# Reading a loop, a strand and two helices: what a small helical binder meets on an IrrE-like domain

Why begin with one methionine? In the starting model, this target side chain sits in a loop and is packed by four binder residues from all three of the binder's helices. Around it lie polar and charged neighbours, so the site asks for both grease and charge. The target is an IrrE N-terminal-like domain-containing protein from Bacillales, and the binder is a 72-residue minibinder.

Nothing here has been tested at the bench: the structures and every verdict on binding come from a model.

Target sequence: MLMRMEKLMLAYPELIYIEDPNMPKMLGGYIEGRVITLNKNKSLYEKYSILAEEIGHHETSYGDILDTSNMRDWKVELVARRWSYKKLVSFDDLIYCYKHHLTTIEDTCTFLEIPPDILKTSLDYYLSHYGLYIDYKGYKIMFDPLNIERIY

Starting binder sequence: NDDLDEIIKELFENPDTPKIIPYLKYMIKELEREIIFYMFIYGDPNSEEYKDLKRQLEKLKKVLEKLEEEAK

Computed backbone of the complex, before any changes:
Amino acid sequence: MLMRMEKLMLAYPELIYIEDPNMPKMLGGYIEGRVITLNKNKSLYEKYSILAEEIGHHETSYGDILDTSNMRDWKVELVARRWSYKKLVSFDDLIYCYKHHLTTIEDTCTFLEIPPDILKTSLDYYLSHYGLYIDYKGYKIMFDPLNIERIY
Amino acid sequence: NDDLDEIIKELFENPDTPKIIPYLKYMIKELEREIIFYMFIYGDPNSEEYKDLKRQLEKLKKVLEKLEEEAK
Repeated sequence: MLMRMEKLMLAYPELIYIEDPNMPKMLGGYIEGRVITLNKNKSLYEKYSILAEEIGHHETSYGDILDTSNMRDWKVELVARRWSYKKLVSFDDLIYCYKHHLTTIEDTCTFLEIPPDILKTSLDYYLSHYGLYIDYKGYKIMFDPLNIERIY
Repeated sequence: NDDLDEIIKELFENPDTPKIIPYLKYMIKELEREIIFYMFIYGDPNSEEYKDLKRQLEKLKKVLEKLEEEAK
């Protein structure tokens, strides 16, 4: 029974993972080359969320990192954010929560292993990117407030 | 203002002295990313929240400039 953070690390065995006890509170982590450094003083759920963000930058940097213009910088960041939120709060996981009656914020966050503020931020991202709802695998997923209905 | 001054104080009191400049550089990068994300979600460059993020960013950049000049 691996935690989601551990599963994510196993999916990227080429990366090196370090925890830093001296990192300033403002800084959650960073990536340098293939080394991800996480703030040791963050909670497990916070560290998982930070890990997904850093891997998102790793996964999405290859084509866009050479152009550091302001327009390219915002596109690179949003692509990395989309990657991380799709990992942390996938539509398949939201449907699983609905089907298994994990409908409170607390139950959803416990299943996803993320802090409540990350769930809210993910849904705000989805709302801005997709609009009020999407149709996905026979479900209507609504982002404000979070709600899932079976369409058939 | 007070929260940022406390953040800068924490940075200068960091026991890992060689990491102070690298930490500050990553703090600046994270703030730039937060500004981008804020604009994507809310799209309001005139809000006080956006202006406050920009002021914090400029202050951290000035601190970095001073530290890099002193390291010469």

The methionine is target M26, held by binder I7, M27, L31 and L60. Further along the binder's second helix, R33 pairs with target E77 and H57, while F37, F40 and I41 lie against the target helices carrying R81 and Y125. The starting design is the first incumbent.

## The M26 loop and the R81 helix

What does the mutant E30->Q + F37->I do, with both mutations on the binder's second helix?

Prediction: It scores above the incumbent and replaces it. Binder E30 has no steady target contact, whereas the Q30 side chain hydrogen-bonds to the backbone of target M26 and G28 and packs on L27. Binder F37 packs on target R81, Y85, T121 and Y125; I37 keeps only R81 and adds E77. Removing the acid's charge beside the loop may help, but the mutations arrive together and neither earns sole credit.

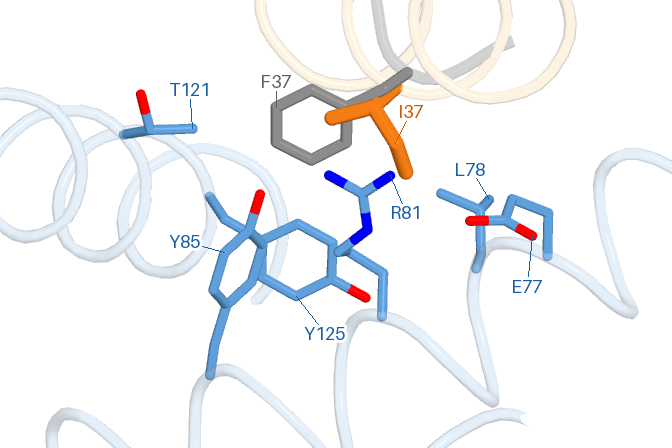
F37->I near target E77, L78, R81, Y85, T121 and Y125, with the old side chain gray, the new one orange and target residues blue. Each close-up shows one of several predicted models, with close polar atoms joined by dashes; a bond that most other predictions lack is treated as absent in the text.

What if Y23->E + Q30->H alters two second-helix residues facing the loop?

Prediction: The modelled interaction gets far weaker, and the incumbent stays. Binder Y23 hydrogen-bonds to target D20 and packs on N22, M23 and P24. E23 keeps only the P24 packing and brings a negative charge close to D20, a likely source of repulsion. H30 packs on target M26 but lacks Q30's backbone hydrogen bonds, so the loss can't be pinned on one mutation.

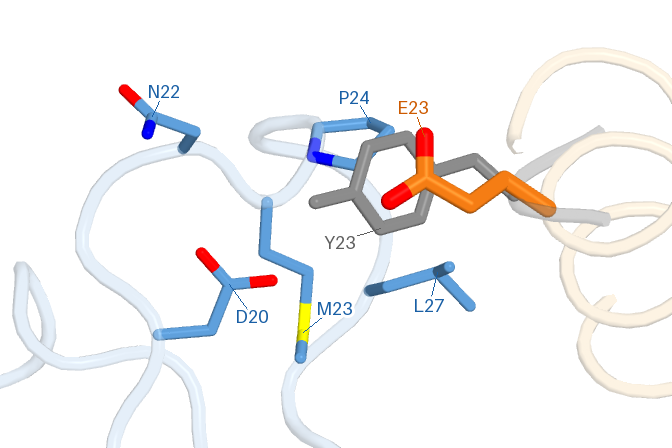
Y23->E beside target D20, N22, M23, P24 and L27.

How does M27->E + I37->V fare, one mutation by the loop and one by the R81 helix?

Prediction: This mutant is less likely to bind, by the model, and is set aside. Binder M27 packs on target P24, M26 and L27, while E27 has only faint contact with them. V37 still packs on target R81 but loses E77. Binder I7 and L31 also let go of M26. A charged side chain probably suits this greasy patch poorly, though the I37 change may contribute.

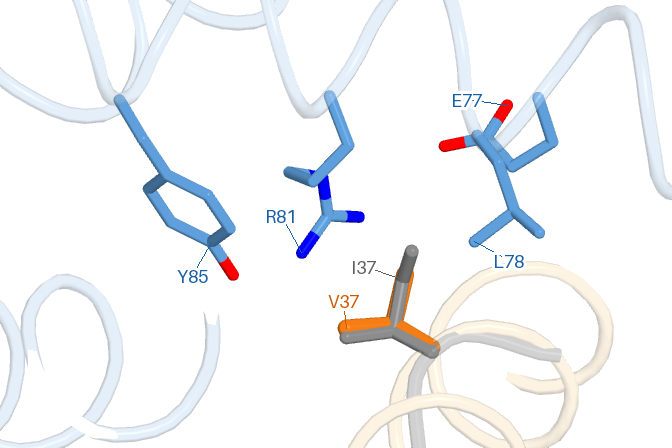
I37->V beside target E77, L78, R81 and Y85.

Can histidine stand in at both second-helix positions of Y26->H + I37->H?

Prediction: The mutant scores level with the incumbent, which is retained. Like Y26, H26 packs on target L27, Y30 and E32 and hydrogen-bonds to E32. H37 keeps R81, trades E77 for Y85 and T121, and hydrogen-bonds to Y85. The new ring at 26 preserves both aromatic and polar character, which may explain the small effect there.

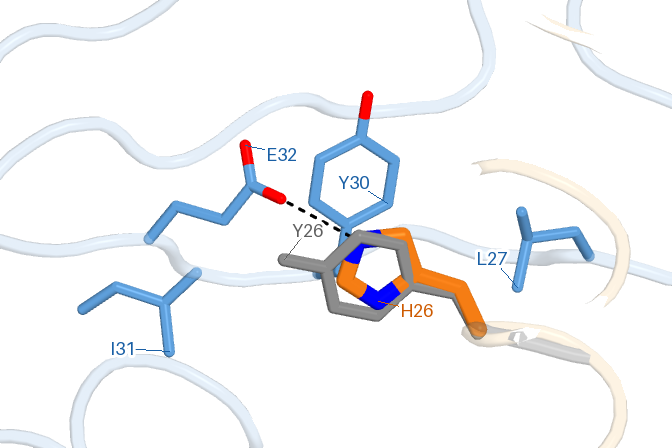
Y26->H beside target L27, Y30, I31 and E32.

## The E32 strand and the Y125 helix

What does P22->K + F40->Y bring, one mutation early in the second helix and one further along it?

Prediction: The modelled interaction gets stronger, and this mutant becomes the incumbent. Binder P22 has no steady target contact; K22 packs on target Y30 and forms a salt bridge with E32. Y40 keeps F40's packing on L78, Y125 and H129, adds a hydrogen bond to H129, and makes a backbone hydrogen bond to S128. Opposite charges at K22 and E32 offer a plausible gain, but the two mutations aren't separated.

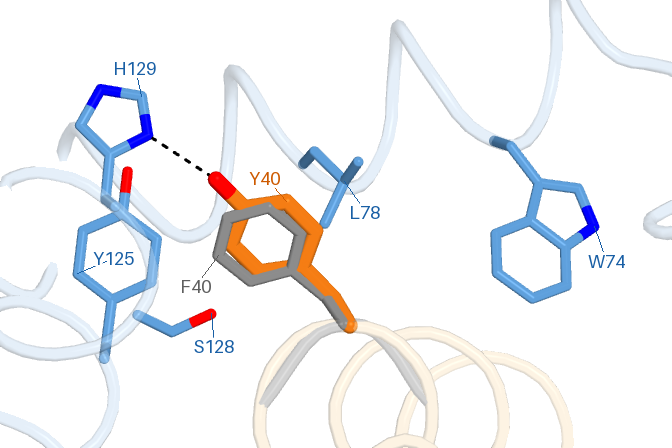
F40->Y beside target W74, L78, Y125, S128 and H129.

What follows from D3->E + Y42->R, on the first and second helices?

Prediction: There is no clear change, so the incumbent holds. Binder D3 has only faint contact with target K25, while E3 packs on it and forms a salt bridge. Y42 packs on and hydrogen-bonds to target D124; R42 loses both and sits near K120, another positive charge. Binder E34 also loses its salt bridge with target R81. Gains and losses of charge pairing may roughly cancel.

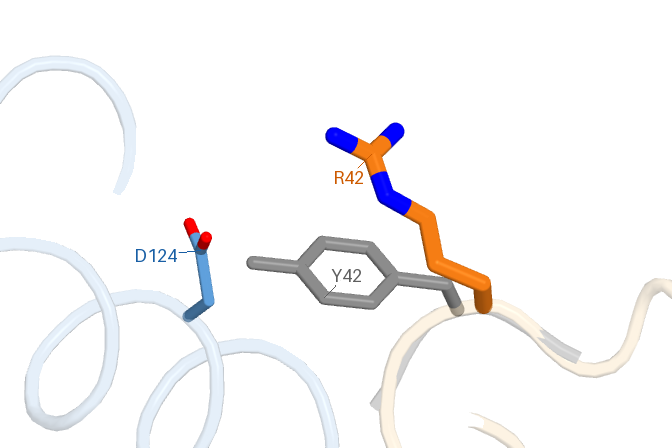
Y42->R beside target D124.

How does Y26->I + I41->Q behave, with both mutations on the second helix?

Prediction: It falls far below the incumbent and is dropped. I26 still packs on target L27 and Y30, but loses the packing and hydrogen bond that Y26 has with E32. Q41's side chain hydrogen-bonds to the backbone of target T121 and keeps Y125, yet gives up packing on D124. Losing a polar partner for E32 may matter, but either mutation could carry the damage.

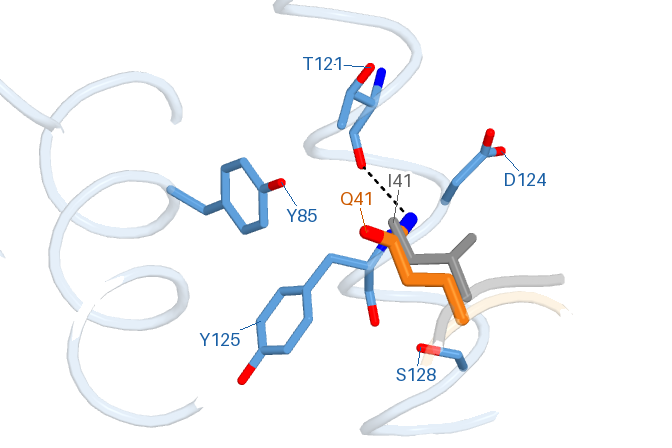
I41->Q beside target Y85, T121, D124, Y125 and S128.

And Y26->H + I41->V, at the same two positions?

Prediction: The mutant scores about even with the incumbent, which stays in place. H26 retains Y26's packing on target L27, Y30 and E32 and its hydrogen bond to E32. V41 packs on D124 and Y125, just as I41 does. Both replacements keep the general character of the originals, a likely reason for the flat result.

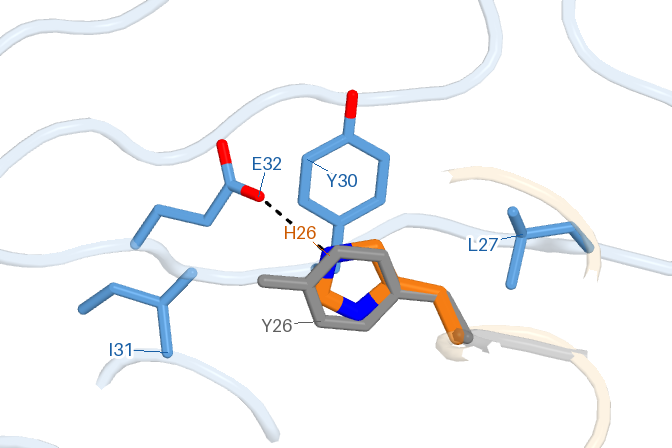
Y26->H near target L27, Y30, I31 and E32, here in the mutant with I41->V.

## Back to M26, and along the Y125 helix

What does I7->K + L60->A do, on the first and third helices?

Prediction: The mutant is less likely to bind, by the model, and isn't adopted. Binder I7 packs on target K25 and M26; K7 keeps only M26. Binder L60 packs on M26, while A60 has no steady target contact. Less greasy surface around M26 probably weakens this patch, although the trial can't divide the loss between the two positions.

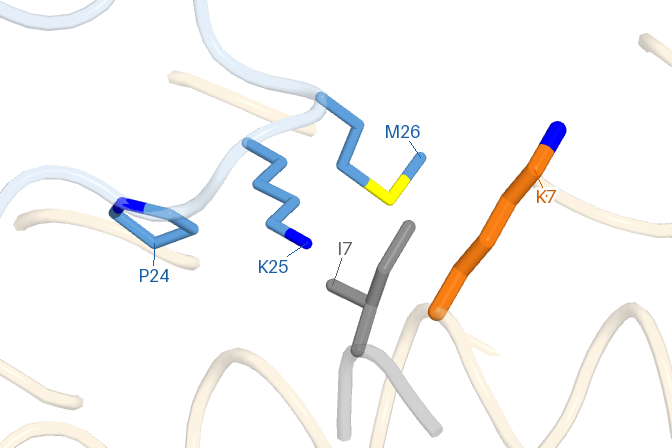
I7->K beside target P24, K25 and M26.

Does Y26->H + E58->K, on the second and third helices, alter the picture?

Prediction: Barely, if at all: the modelled interaction is about as strong as before, and the incumbent remains. H26 again matches Y26's contacts with target L27, Y30 and E32. Neither E58 nor K58 has a steady target contact, so little effect from that position is unsurprising.

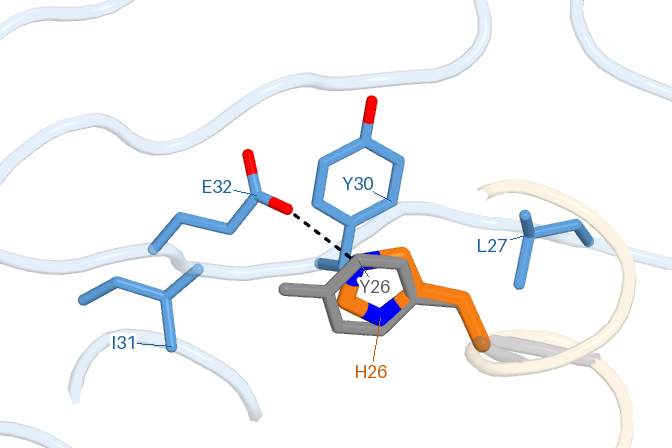
Y26->H near target L27, Y30, I31 and E32, here in the mutant with E58->K.

What about Q30->N + I41->Y, again on the second helix?

Prediction: It scores below the incumbent and goes no further. N30's side chain hydrogen-bonds to the backbone of target G29, replacing Q30's bonds to M26 and G28 and its packing on L27. Y41 packs on Y125 and S128 but leaves D124. Nearby, binder Y40 loses its Y125 packing and its backbone hydrogen bond to S128. The larger ring at 41 may disturb Y40, though N30 may also contribute.

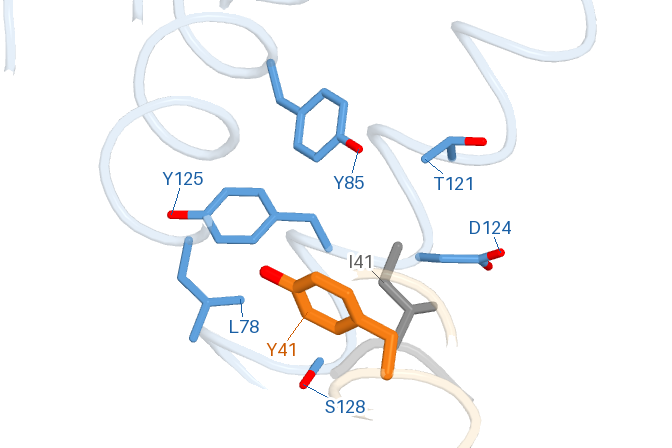
I41->Y beside target L78, Y85, T121, D124, Y125 and S128.

What if the same positions become smaller, as Q30->A + I41->V?

Prediction: The score hardly moves, and the incumbent is kept. A30 loses the hydrogen bonds to the backbone of target M26 and G28, leaving a faint contact with L27. V41 keeps I41's packing on D124 and Y125. The contacts don't explain why losing Q30's bonds costs so little here.

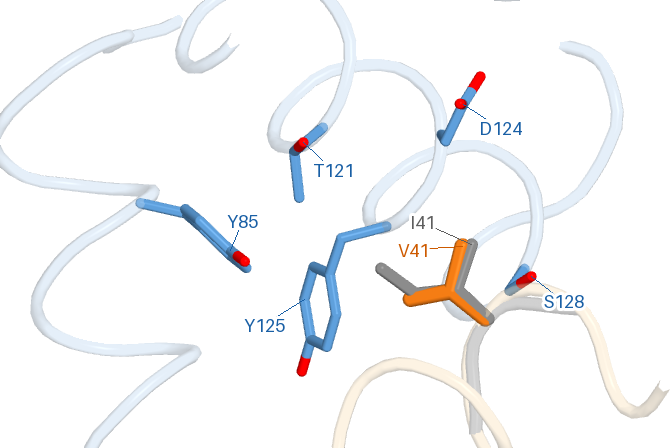
I41->V beside target Y85, T121, D124, Y125 and S128.

How does L4->V + I37->W fare, on the first and second helices?

Prediction: The modelled interaction gets weaker, so the incumbent stands. V4 loses L4's faint contact with target M26. W37 reaches L78, R81, Y85, T121 and Y125, where I37 packs only on R81. Binder Y40, however, loses its backbone hydrogen bond to S128 and its packing on H129. The bulky ring may disturb that neighbour; its own wider contact doesn't predict the outcome.

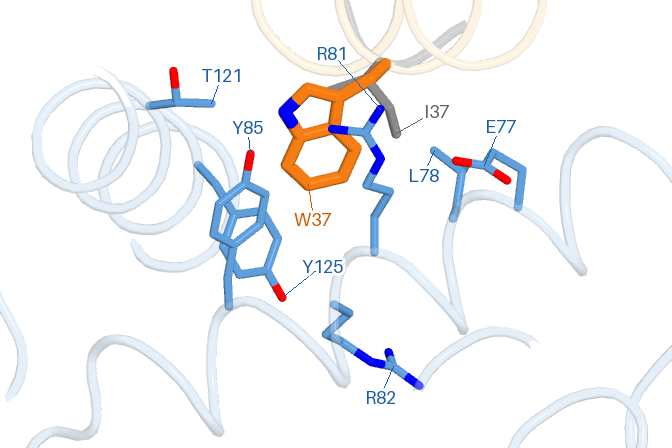
I37->W beside target E77, L78, R81, R82, Y85, T121 and Y125.

## The H57 and E77 pair, and the outer contacts

What happens with Q30->I + R33->L, two greasy replacements on the second helix?

Prediction: The mutant scores far below the incumbent and is rejected. I30 loses Q30's backbone hydrogen bonds. R33 hydrogen-bonds to target H57 and forms a salt bridge with E77; L33 packs on D73, W74 and E77 instead. The whole binder shifts, and Y26 loses E32. A bulky greasy side chain may suit this charged area poorly, but the shift obscures each mutation's share.

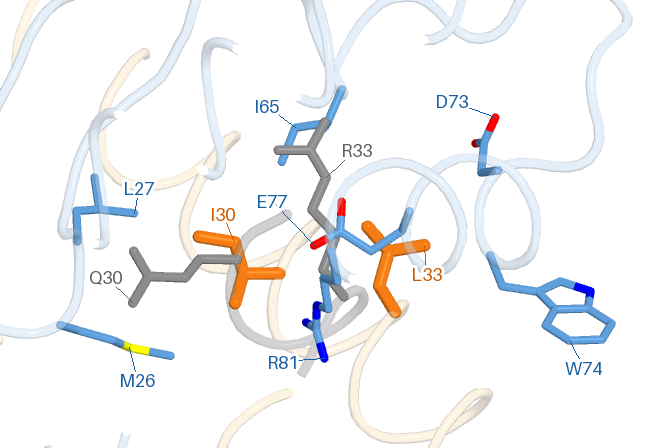
R33->L + Q30->I beside target M26, L27, I65, D73, W74, E77 and R81.

And K19->R + R33->A, also on the second helix?

Prediction: The result is level with the incumbent, which carries on. K19 has faint contact with target D20, and R19 has faint contact with N22. A33 keeps packing on E77 but loses the salt bridge there and everything at H57. The contacts alone don't explain why the model charges so little for that loss.

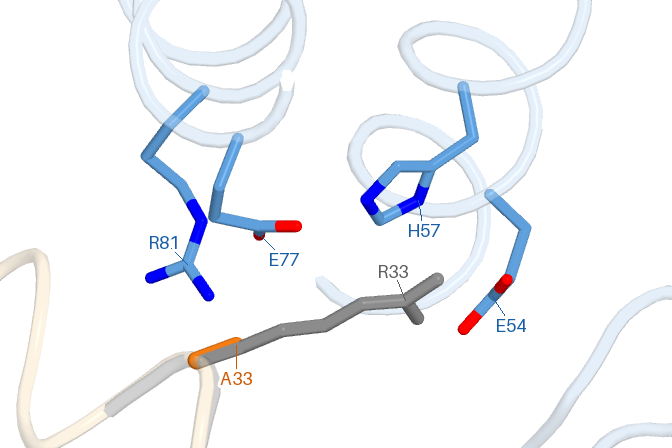
R33->A beside target E54, H57, E77 and R81.

What does L11->I + K19->E do, on the first and second helices?

Prediction: It is less likely to bind, by the model, and the incumbent survives. L11's faint contact with target P24 and K19's with D20 both vanish, and binder M39 loses its packing on W74. An acid at 19 is a poor charge match for D20, a possible reason, but L11->I remains entangled with it.

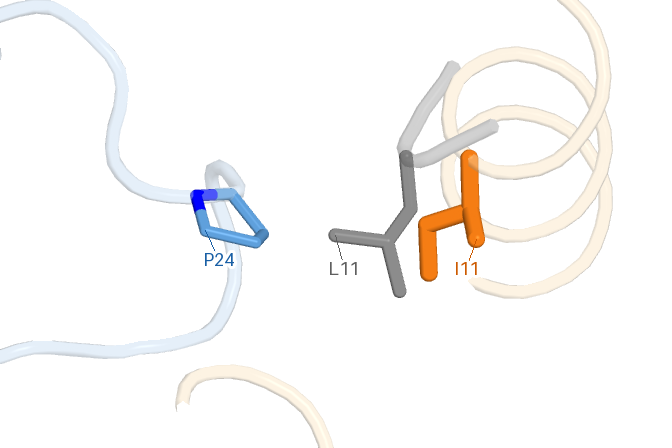
L11->I beside target P24.

How does Q30->M + I41->W compare, with two larger greasy side chains?

Prediction: It ranks below the incumbent and is not carried forward. M30 packs on target M26 but lacks Q30's backbone hydrogen bonds. W41 packs on T121 and Y125, leaving D124. Binder Y40 loses Y125 and its backbone bond to S128. Bulk at 41 may again disturb Y40, but M30 can't be excluded as a cause.

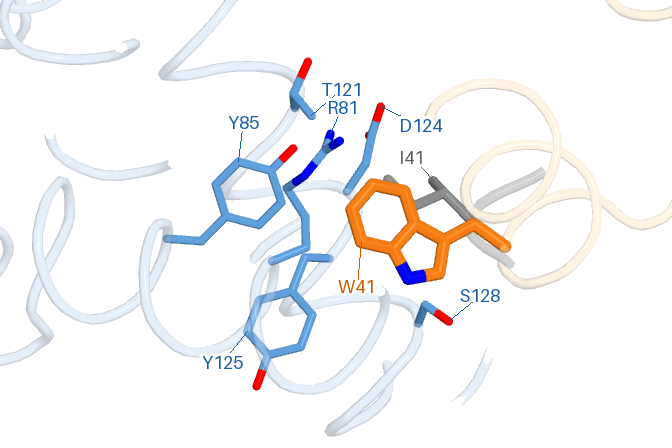
I41->W beside target R81, Y85, T121, D124, Y125 and S128.

Finally for these outer contacts, what does E32->D + Y42->A change on the second helix?

Prediction: Nothing appreciable; the incumbent is unchanged. Binder D32 loses E32's packing on target T68, and A42 loses Y42's packing and hydrogen bond with D124. The contacts don't explain why both losses go almost unnoticed.

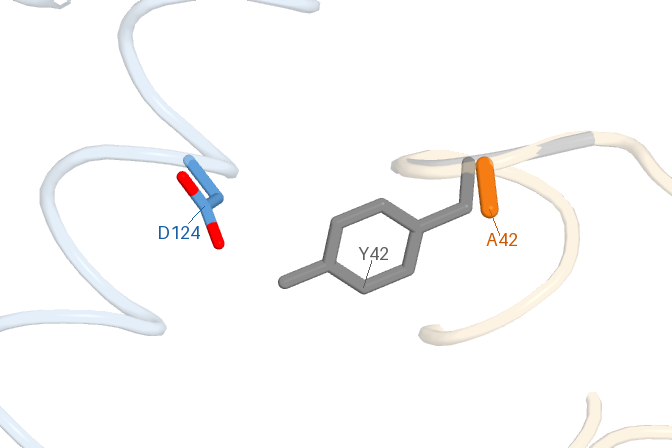
Y42->A beside target D124.

## The overall best

The best design is the P22->K + F40->Y mutant, which also carries E30->Q and F37->I. It scores above the starting design, by the model.

Final binder sequence: NDDLDEIIKELFENPDTPKIIKYLKYMIKQLEREIIIYMYIYGDPNSEEYKDLKRQLEKLKKVLEKLEEEAK

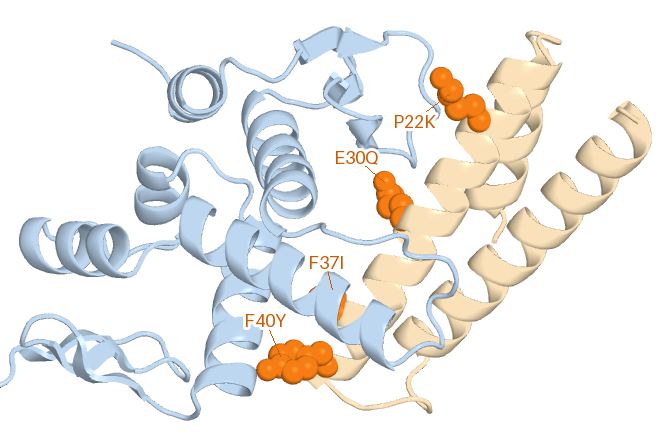
The whole final complex, with the target pale blue, the binder pale orange and the side chains that differ from the start as orange spheres.

## What this target wants from a binder

Around target M26, the predictions favor greasy side chains at binder positions 7, 27 and 60; mutants that put charge at 7 or 27, or shrink 60, score lower, always alongside another change. Near D20, they favor tyrosine at 23 and give no support to acids at 23 or 19.

Facing E32, an aromatic side chain that can also hydrogen-bond looks suitable at 26: tyrosine and histidine score alike in three pairings. Lysine at 22 adds a matching charge, though its benefit is never separated from that of Y40, which meets H129.

Against D124 and Y125, position 41 favors isoleucine or valine; glutamine, tyrosine and tryptophan appear only in weaker mutants. Position 37 accepts isoleucine or histidine, and tryptophan's broader contact brings no predicted gain.

Some contacts look less essential than they appear. Alanine is tolerated at 30, 33 and 42 in the pairings tried, so the hydrogen bonds and salt bridge there are not proven needs. Leucine at 33 is best avoided, with the caution that it was modelled only beside Q30->I.